Engineer: The target is the curli assembly protein CsgC from Hyphomicrobiales, possibly just one domain of it: MRHAAALLVGLAAACGAGDAVAQDGGAVATPSIAIVPTEAGVQITASAVGLGVAEIEGSVEIDRTGGSGTVTTRQNRTLKLSAGQSQDIARTALSLAKGDRISIRVVLRQGGRVVGKAEVSSGEP

The starting nanobody is: DVQLVESGGGSVQAGGSLRLSCAASGKTSSISVMGWFRQAPGKEREGVAAGLRGFDMLYYADSVKGRFTVSLDNAENTVYLQMNSLKPEDTALYYCAAARVLRVPVLRPSNWDYWGQGTQVTVSS

Predicted complex (target, then binder):
């Protein structure tokens, strides 16, 4: 009887609208995205909350497309976290007009290994 | 300090349509996001749809994409849920919700500050 190798990668994007994904190696930190409307658009705060003492690398990619033009930003930060501690990876103000689309992706890494993801984007037409 | 009142629930046969409304009152200027959750008997409350006030940032559960449309009327402090092509699986108590800040995962109940009493939607086969 051949045992089918479990080739299933344990990575699951918990995707509903921007669900955070806890990944391989156990939960080290939790990514967070907060969005607040401003007069001309939005303020986006990407952060990480530690689940224990850890040093992680956080990266944030933000894309805006549409009539206002295309903006792509990428920001990275190394964070030293303790349990329950939140630190910002990036804080970005971005203009938005009607019809623009925005996508925000946060990835947390420890030693090159992904330990957290969060994603949010504007709805489809 | 914010009150939410849902309306528009009822009974409909599968394939039918319903439109839910939720009016916010009180300190509504502090609300940045409004949306809809639902809870079927014996199940946990789940997110359905949400939108950031003033912008085209809409979010849907995978199970309702293409069938449901959320919309916000900022002048009336009202969020709507247009439900088309209803299925028996959509039967639930539907809750309006609001939050001061849009947080990811957007459709996670713990990320929301204010809740309505709920309106029943029943879809018969």
């Amino acid at each position: 009887m051949r045992h089918a190798a479990a080739l299933l990668v344990g990575l699951a994007a918990a995707c509903g609208a921007g669900d955070a994904v806890a990944q391989d190696g156990g939960a080290v930190a939790t990514p967070s995205i907060a969005i607040v409307p401003t007069e001309a658009g939005v303020q986006i705060t990407a952060s990480a909350v530690g689940l224990g003492v850890a040093e992680i690398e956080g990266s944030v990619e933000i894309d805006r497309t549409g009539g206002s033009g295309t903006v792509t930003t990428r920001q990275n930060r190394t964070l030293k976290l303790s349990a329950g501690q939140s630190q910002d990876i990036a804080r970005t103000a971005l203009s938005l007009a009607k019809g623009d689309r925005i996508s925000i992706r946060v990835v947390l890494r420890q030693g090159g290994r992904v330990v957290g993801k969060a994603e949010v984007s504007s709805g489809e037409p | 300090d914010v009150q939410l009142v849902e309306s528009g629930g009822g009974s409909v046969q599968a394939g039918g349509s319903l439109r839910l409304s939720c009016a916010a009152s009180g300190k509504t200027s502090s609300i940045s996001v409004m949306g809809w959750f639902r809870q079927a008997p014996g199940k946990e409350r789940e997110g359905v749809a949400a939108g950031l006030r003033g912008f085209d940032m809409l979010y849907y559960a995978d199970s309702v994409k293409g069938r449901f449309t959320v919309s916000l009327d900022n002048a009336e402090n009202t969020v709507y849920l247009q439900m088309n092509s209803l299925k028996p699986e959509d039967t639930a108590l539907y809750y309006c919700a609001a939050a001061r800040v849009l947080r990811v995962p957007v459709l996670r109940p713990s990320n929301w500050d204010y809740w309505g009493q709920g309106t029943q939607v029943t879809v018969s086969s």

Analyst: All structures and outcomes here are computed predictions about the interface, not measurements.

Engineer: Numbering sequentially along each chain, what does L102F in the binder's CDR3 do?

Analyst: L102 rests against target I35, and their backbones share a hydrogen bond. Computed binding goes down, and the variant has no reliable placement on the target. A rigid ring may fit poorly where the backbones run so close.

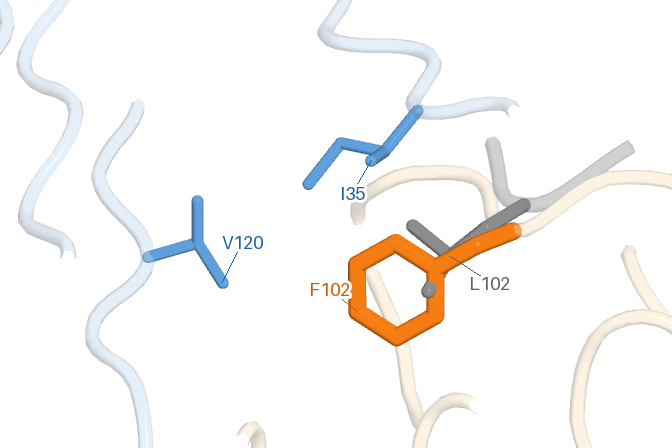
L102F near target I35 and V120, with the old side chain gray, the new one orange and target residues blue. Dashes in these pictures mark polar contacts in a single prediction; the text counts only contacts that most of the models share.

Engineer: What about F55H in CDR2?

Analyst: F55 lies against target P37, G41, V42 and L96. The swap is predicted to boost binding and enters the template, the design that later rounds build on. Histidine still meets P37 and G41 and adds hydrogen bonds to the backbone of T38 and G41. This target loop seems to reward a ring with polar atoms.

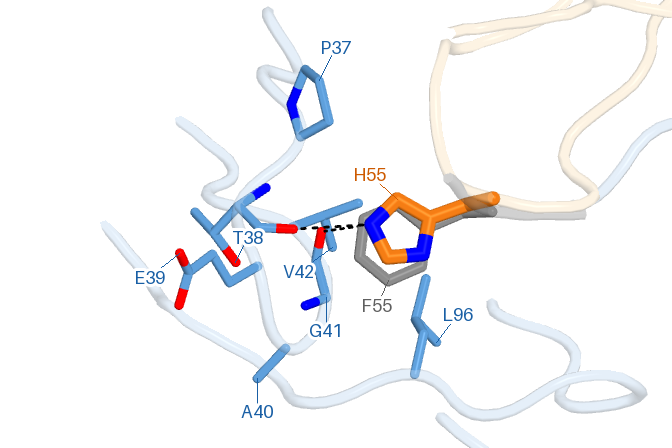
F55H beside target P37, T38, G41, V42 and L96.

Engineer: And V101I in CDR3?

Analyst: V101 contacts target A34 and V36. Isoleucine comes out behind in the prediction. It touches the same two residues, so the contacts don't explain the loss.

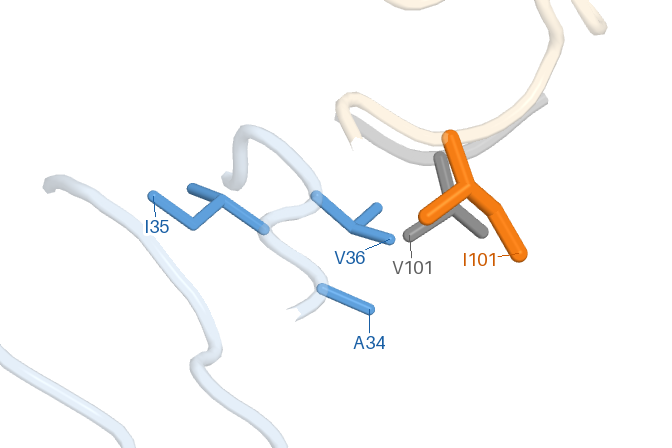
V101I with target A34, I35 and V36.

Engineer: How does P105W, in the same loop, fare?

Analyst: P105 sits against target A17. Tryptophan is predicted to be advantageous and joins the template. The binder repositions, and the large ring reaches target A22 and T30. Its extra surface may help, as may freeing the backbone from proline.

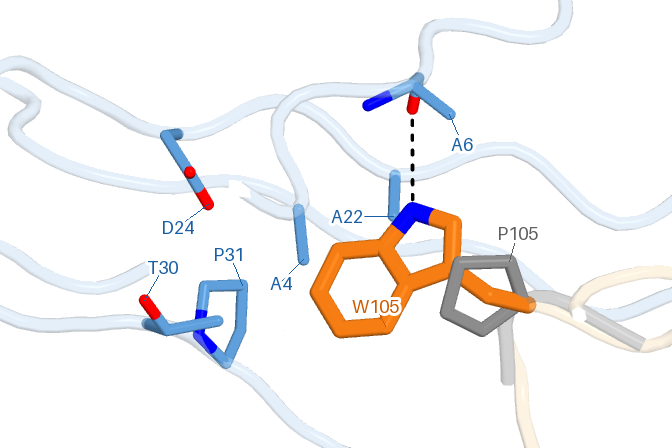
P105W near target A22 and T30, with the old binder overlaid on the new pose.

Engineer: What happens with Y59F in CDR2?

Analyst: Y59 touches target G18, D19 and A20 and hydrogen-bonds to the backbone of S121. Computed binding drops. The binder moves, leaving F59 against target V120, while W105 gains a bond to the backbone of target G18. Losing the hydroxyl probably costs something in this arrangement.

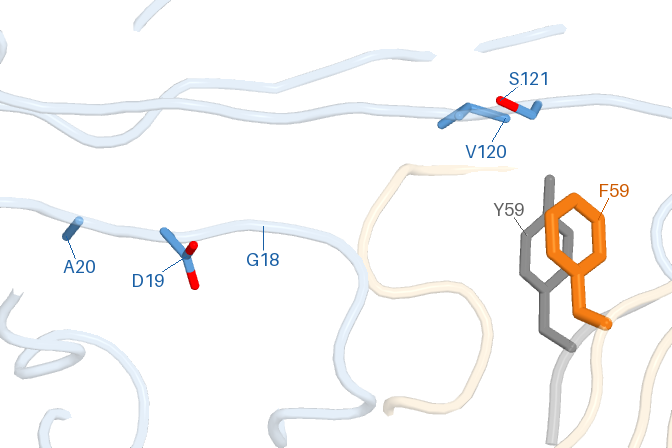
Y59F among target G18, D19, A20, V120 and S121.

Engineer: And R53Y, also in CDR2?

Analyst: R53 only grazes target P37. The swap is predicted to diminish binding sharply. The binder settles differently, yet tyrosine grazes the same residue, so its contacts offer no explanation.

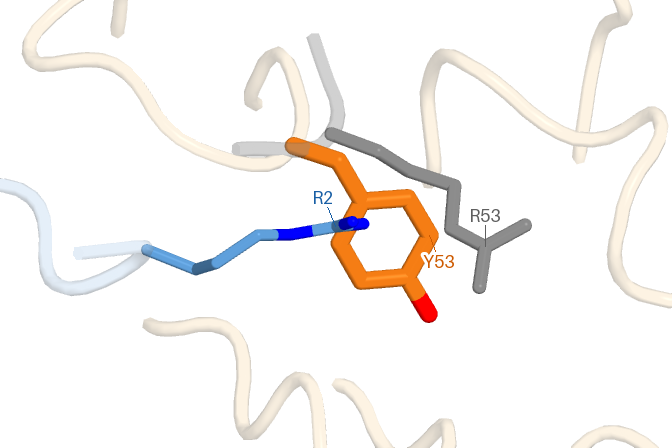
R53Y with target R2.

Engineer: What does H55I do?

Analyst: In this template, H55 touches target P37 and G41 and bonds to the G41 backbone. Isoleucine comes out far behind in the prediction. The binder shifts, and I55 merely brushes target G41, V42 and L96. It offers neither the flat ring of phenylalanine nor histidine's hydrogen bonding, which may be why it fares so poorly.

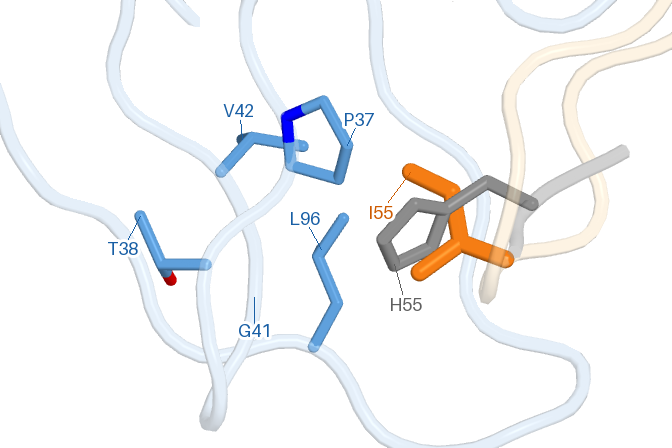
H55I beside target P37, T38, G41, V42 and L96.

Engineer: How about S32M in CDR1?

Analyst: The binder's S32 nestles against target P37. Computed binding falls steeply, and no trustworthy complex emerges. There may be too little room for a long side chain.

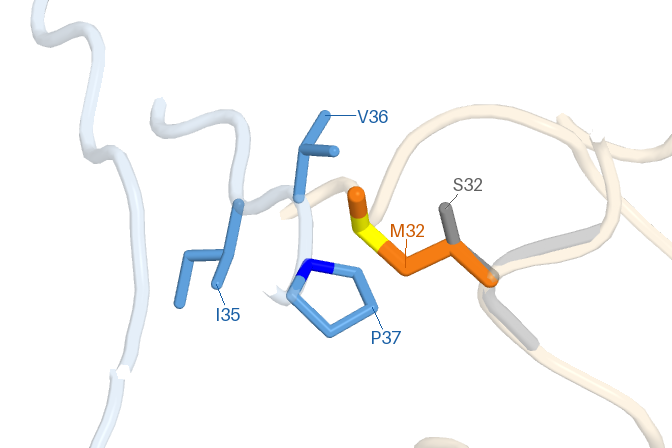
S32M overlaid on the earlier pose, near target I35, V36 and P37.

Engineer: What about Y59R?

Analyst: Y59 still contacts target G18 through A20 and bonds to the S121 backbone. Arginine is predicted to be severely damaging, and the binding arrangement becomes uncertain. Even with the acidic D19 nearby, a flexible charged chain seems a poor substitute for the ring.

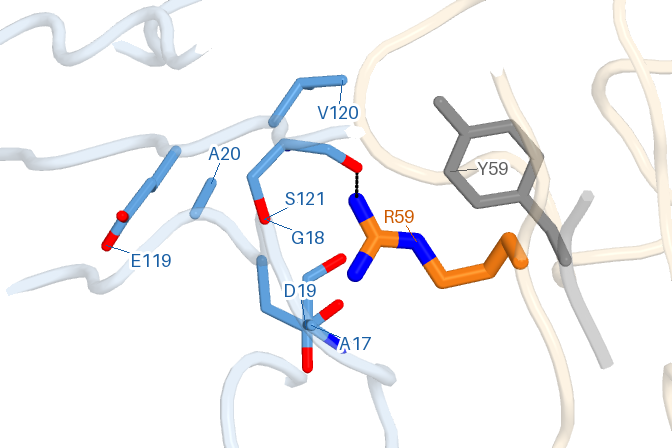
Y59R near target G18, D19, A20, V120 and S121.

Engineer: Take D56G+L58Y+Y59F together, all in CDR2.

Analyst: D56 skims target G16 and S122, L58 pairs its backbone with target G18, and Y59 has the contacts just described. Computed binding goes down. In an altered pose, G56 has no lasting contact, Y58 pairs with target G123, and F59 covers target V120 through S122. The binder's H55 gains target T38 and A40, and M57 gains target L96. More contacts evidently need not help, and no single swap can be blamed.

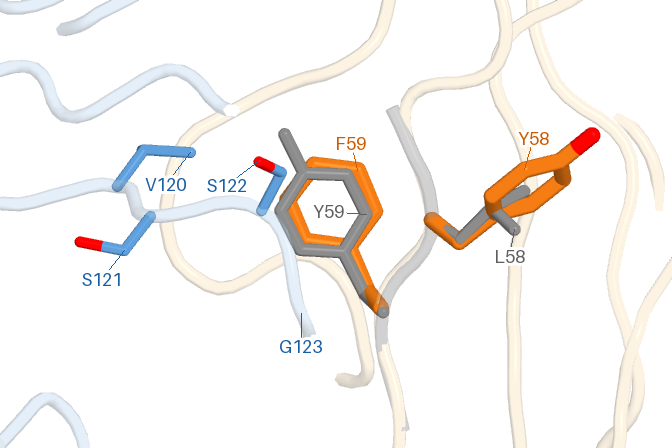
L58Y and Y59F by target V120 through G123, with the old binder overlaid on the new pose.

Engineer: And V33A+Y59F+W105K, across all three CDRs?

Analyst: The binder's V33 has no stable target contact, Y59 holds target G18 through A20 and S121, and W105 touches target A22 and T30. This set comes out ahead in the prediction, and all three swaps enter the template.

The binder reseats, with A33 still making no lasting contact and F59 lying along target V120 through S122. K105 touches target G18 and forms a salt bridge with D19. The binder's L52 and M57 pick up target I35, and H55 bonds to the target's T38 backbone. The charge pair plausibly helps, but the credit belongs to the set. Y59F alone lowers computed binding, so context matters.

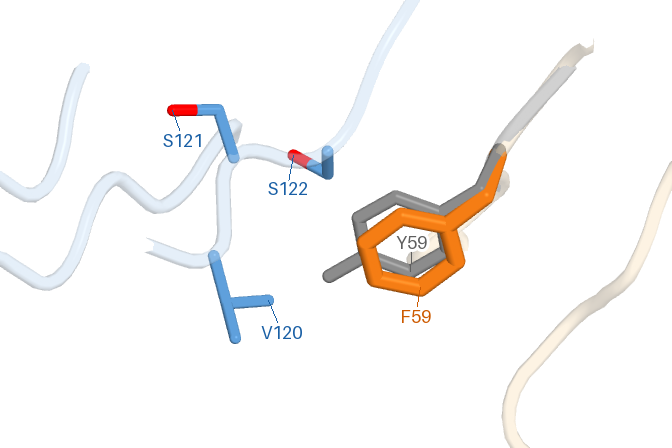
Y59F against target V120, S121 and S122, with the old binder overlaid on the new pose.

Engineer: What does F59D do from there?

Analyst: F59 spans target V120 through S122. Computed binding plunges. Aspartate finds no steady partner, the binder moves, and the bonds from H55 to target T38 and L58 to target G123 disappear. Together with the arginine result, this suggests that the site wants an uncharged aromatic ring.

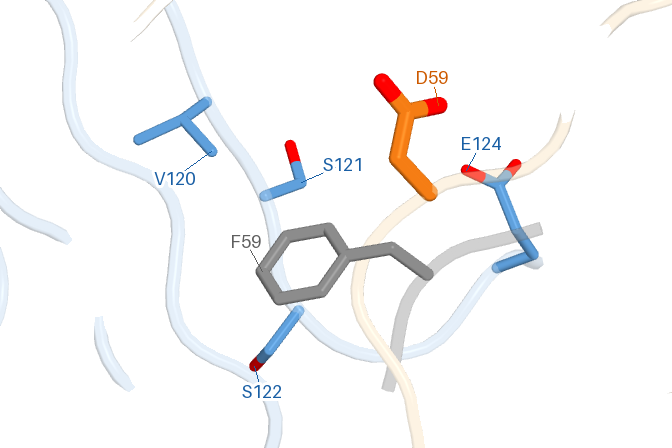
F59D near target V120, S121, S122 and E124.

Engineer: How does V104T in CDR3 turn out?

Analyst: V104 sits among target A17, I33, A118 and V120 and pairs its backbone with I33. Threonine is predicted to diminish binding. It keeps the pairing and adds a hydrogen bond to the I33 backbone, but of the nonpolar contacts only V120 remains. A hydroxyl probably suits this greasy patch less than a methyl does.

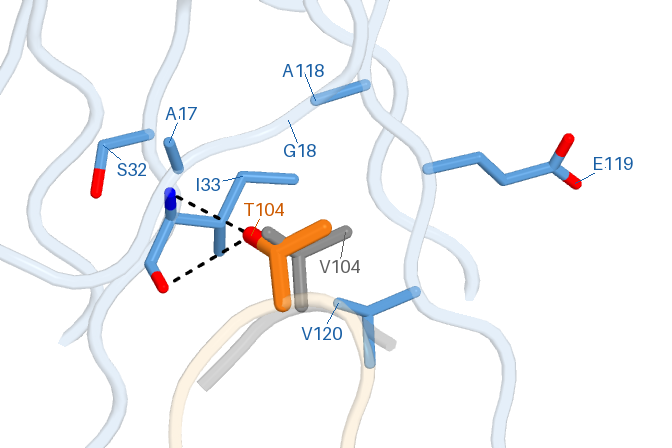
V104T among target A17, I33, A118 and V120.

Engineer: What about S32E+L52W+V101W?

Analyst: The binder's S32 touches target P37, L52 touches I35 and P37, and V101 touches A34 and V36. The combination is predicted to be highly damaging, with no dependable docking. Three larger side chains may crowd one target strand, though their effects can't be separated.

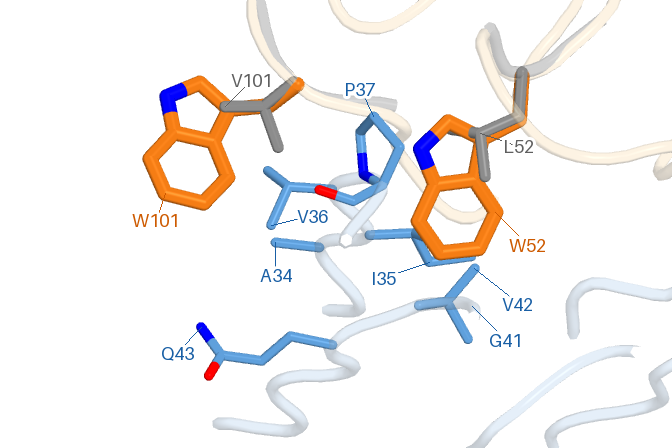
L52W and V101W overlaid on the earlier pose, near target A34 through P37.

Engineer: And D56W?

Analyst: D56 now hydrogen-bonds to the backbone of target G99. The swap is predicted to be tolerated, with essentially no change, so the template keeps aspartate. Tryptophan contacts target P37, A40, G41, V42 and L96 and bonds to the backbone of T38 and G41. The binder's H55 loses those same bonds, so one ring apparently just takes over the other's job.

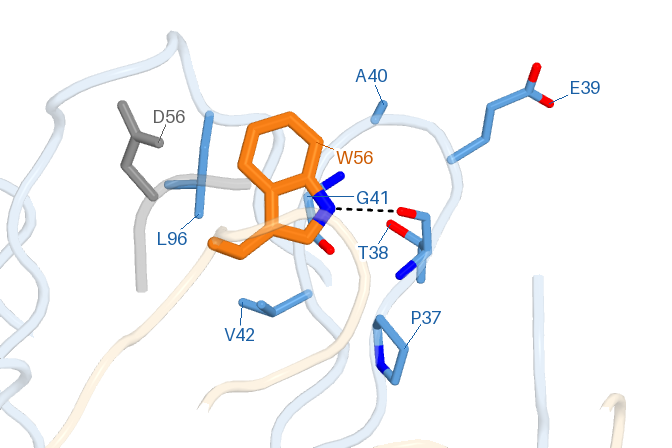
D56W beside target P37, T38, A40, G41, V42 and L96.

Engineer: What happens with S32F?

Analyst: The binder's S32 still rests on target P37. Phenylalanine comes out far behind in the prediction and leaves the complex unresolved. As with methionine, excess bulk is the likely cause.

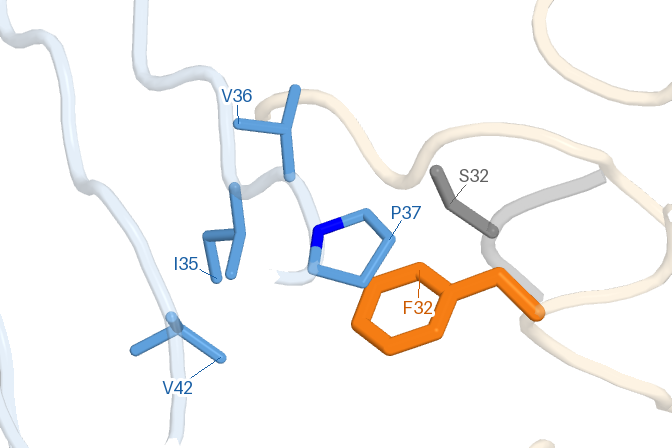
S32F near target I35, V36, P37 and V42.

Engineer: Which design is best overall?

Analyst: The template carrying V33A+F55H+Y59F+P105K relative to the start. Its computed binding is far higher, and its interface is predicted with confidence: DVQLVESGGGSVQAGGSLRLSCAASGKTSSISAMGWFRQAPGKEREGVAAGLRGHDMLFYADSVKGRFTVSLDNAENTVYLQMNSLKPEDTALYYCAAARVLRVKVLRPSNWDYWGQGTQVTVSS

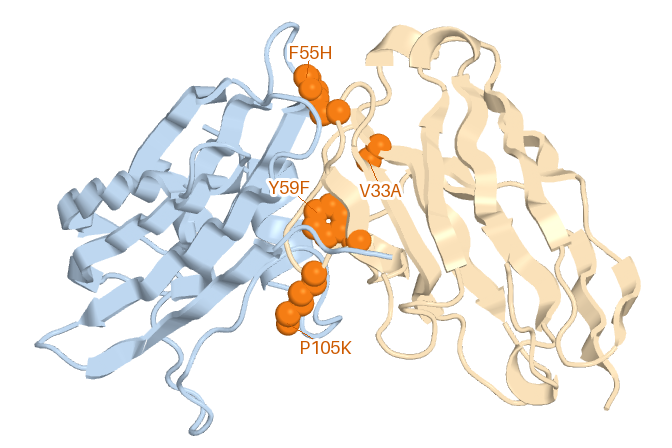
The whole final complex, with the target pale blue, the binder pale orange and side chains that differ from the start as orange spheres.

Engineer: So what does this target want from a binder?

Analyst: The predictions favor backbone pairing supported by well-fitted side chains. In CDR3, L102 and V104 pair with target I35 and I33, and V101 covers A34 and V36. These positions do best with their original aliphatic residues. K105 supplies a positive charge opposite target D19, though it appears only in combination.

In CDR2, the predictions favor histidine at 55 to bond with the target's T38 and G41 backbone, and an aromatic ring at 59 along target V120 through S122. L52 and M57 provide nonpolar contact with target I35, and L58 pairs with target G123. In CDR1, a small serine at 32 suits target P37.

They disfavor bulk at binder positions 32, 101 and 102, charge at 59, threonine at 104, isoleucine at 55 and tyrosine in place of R53. A ring at 56 that competes for H55's site brings no predicted gain.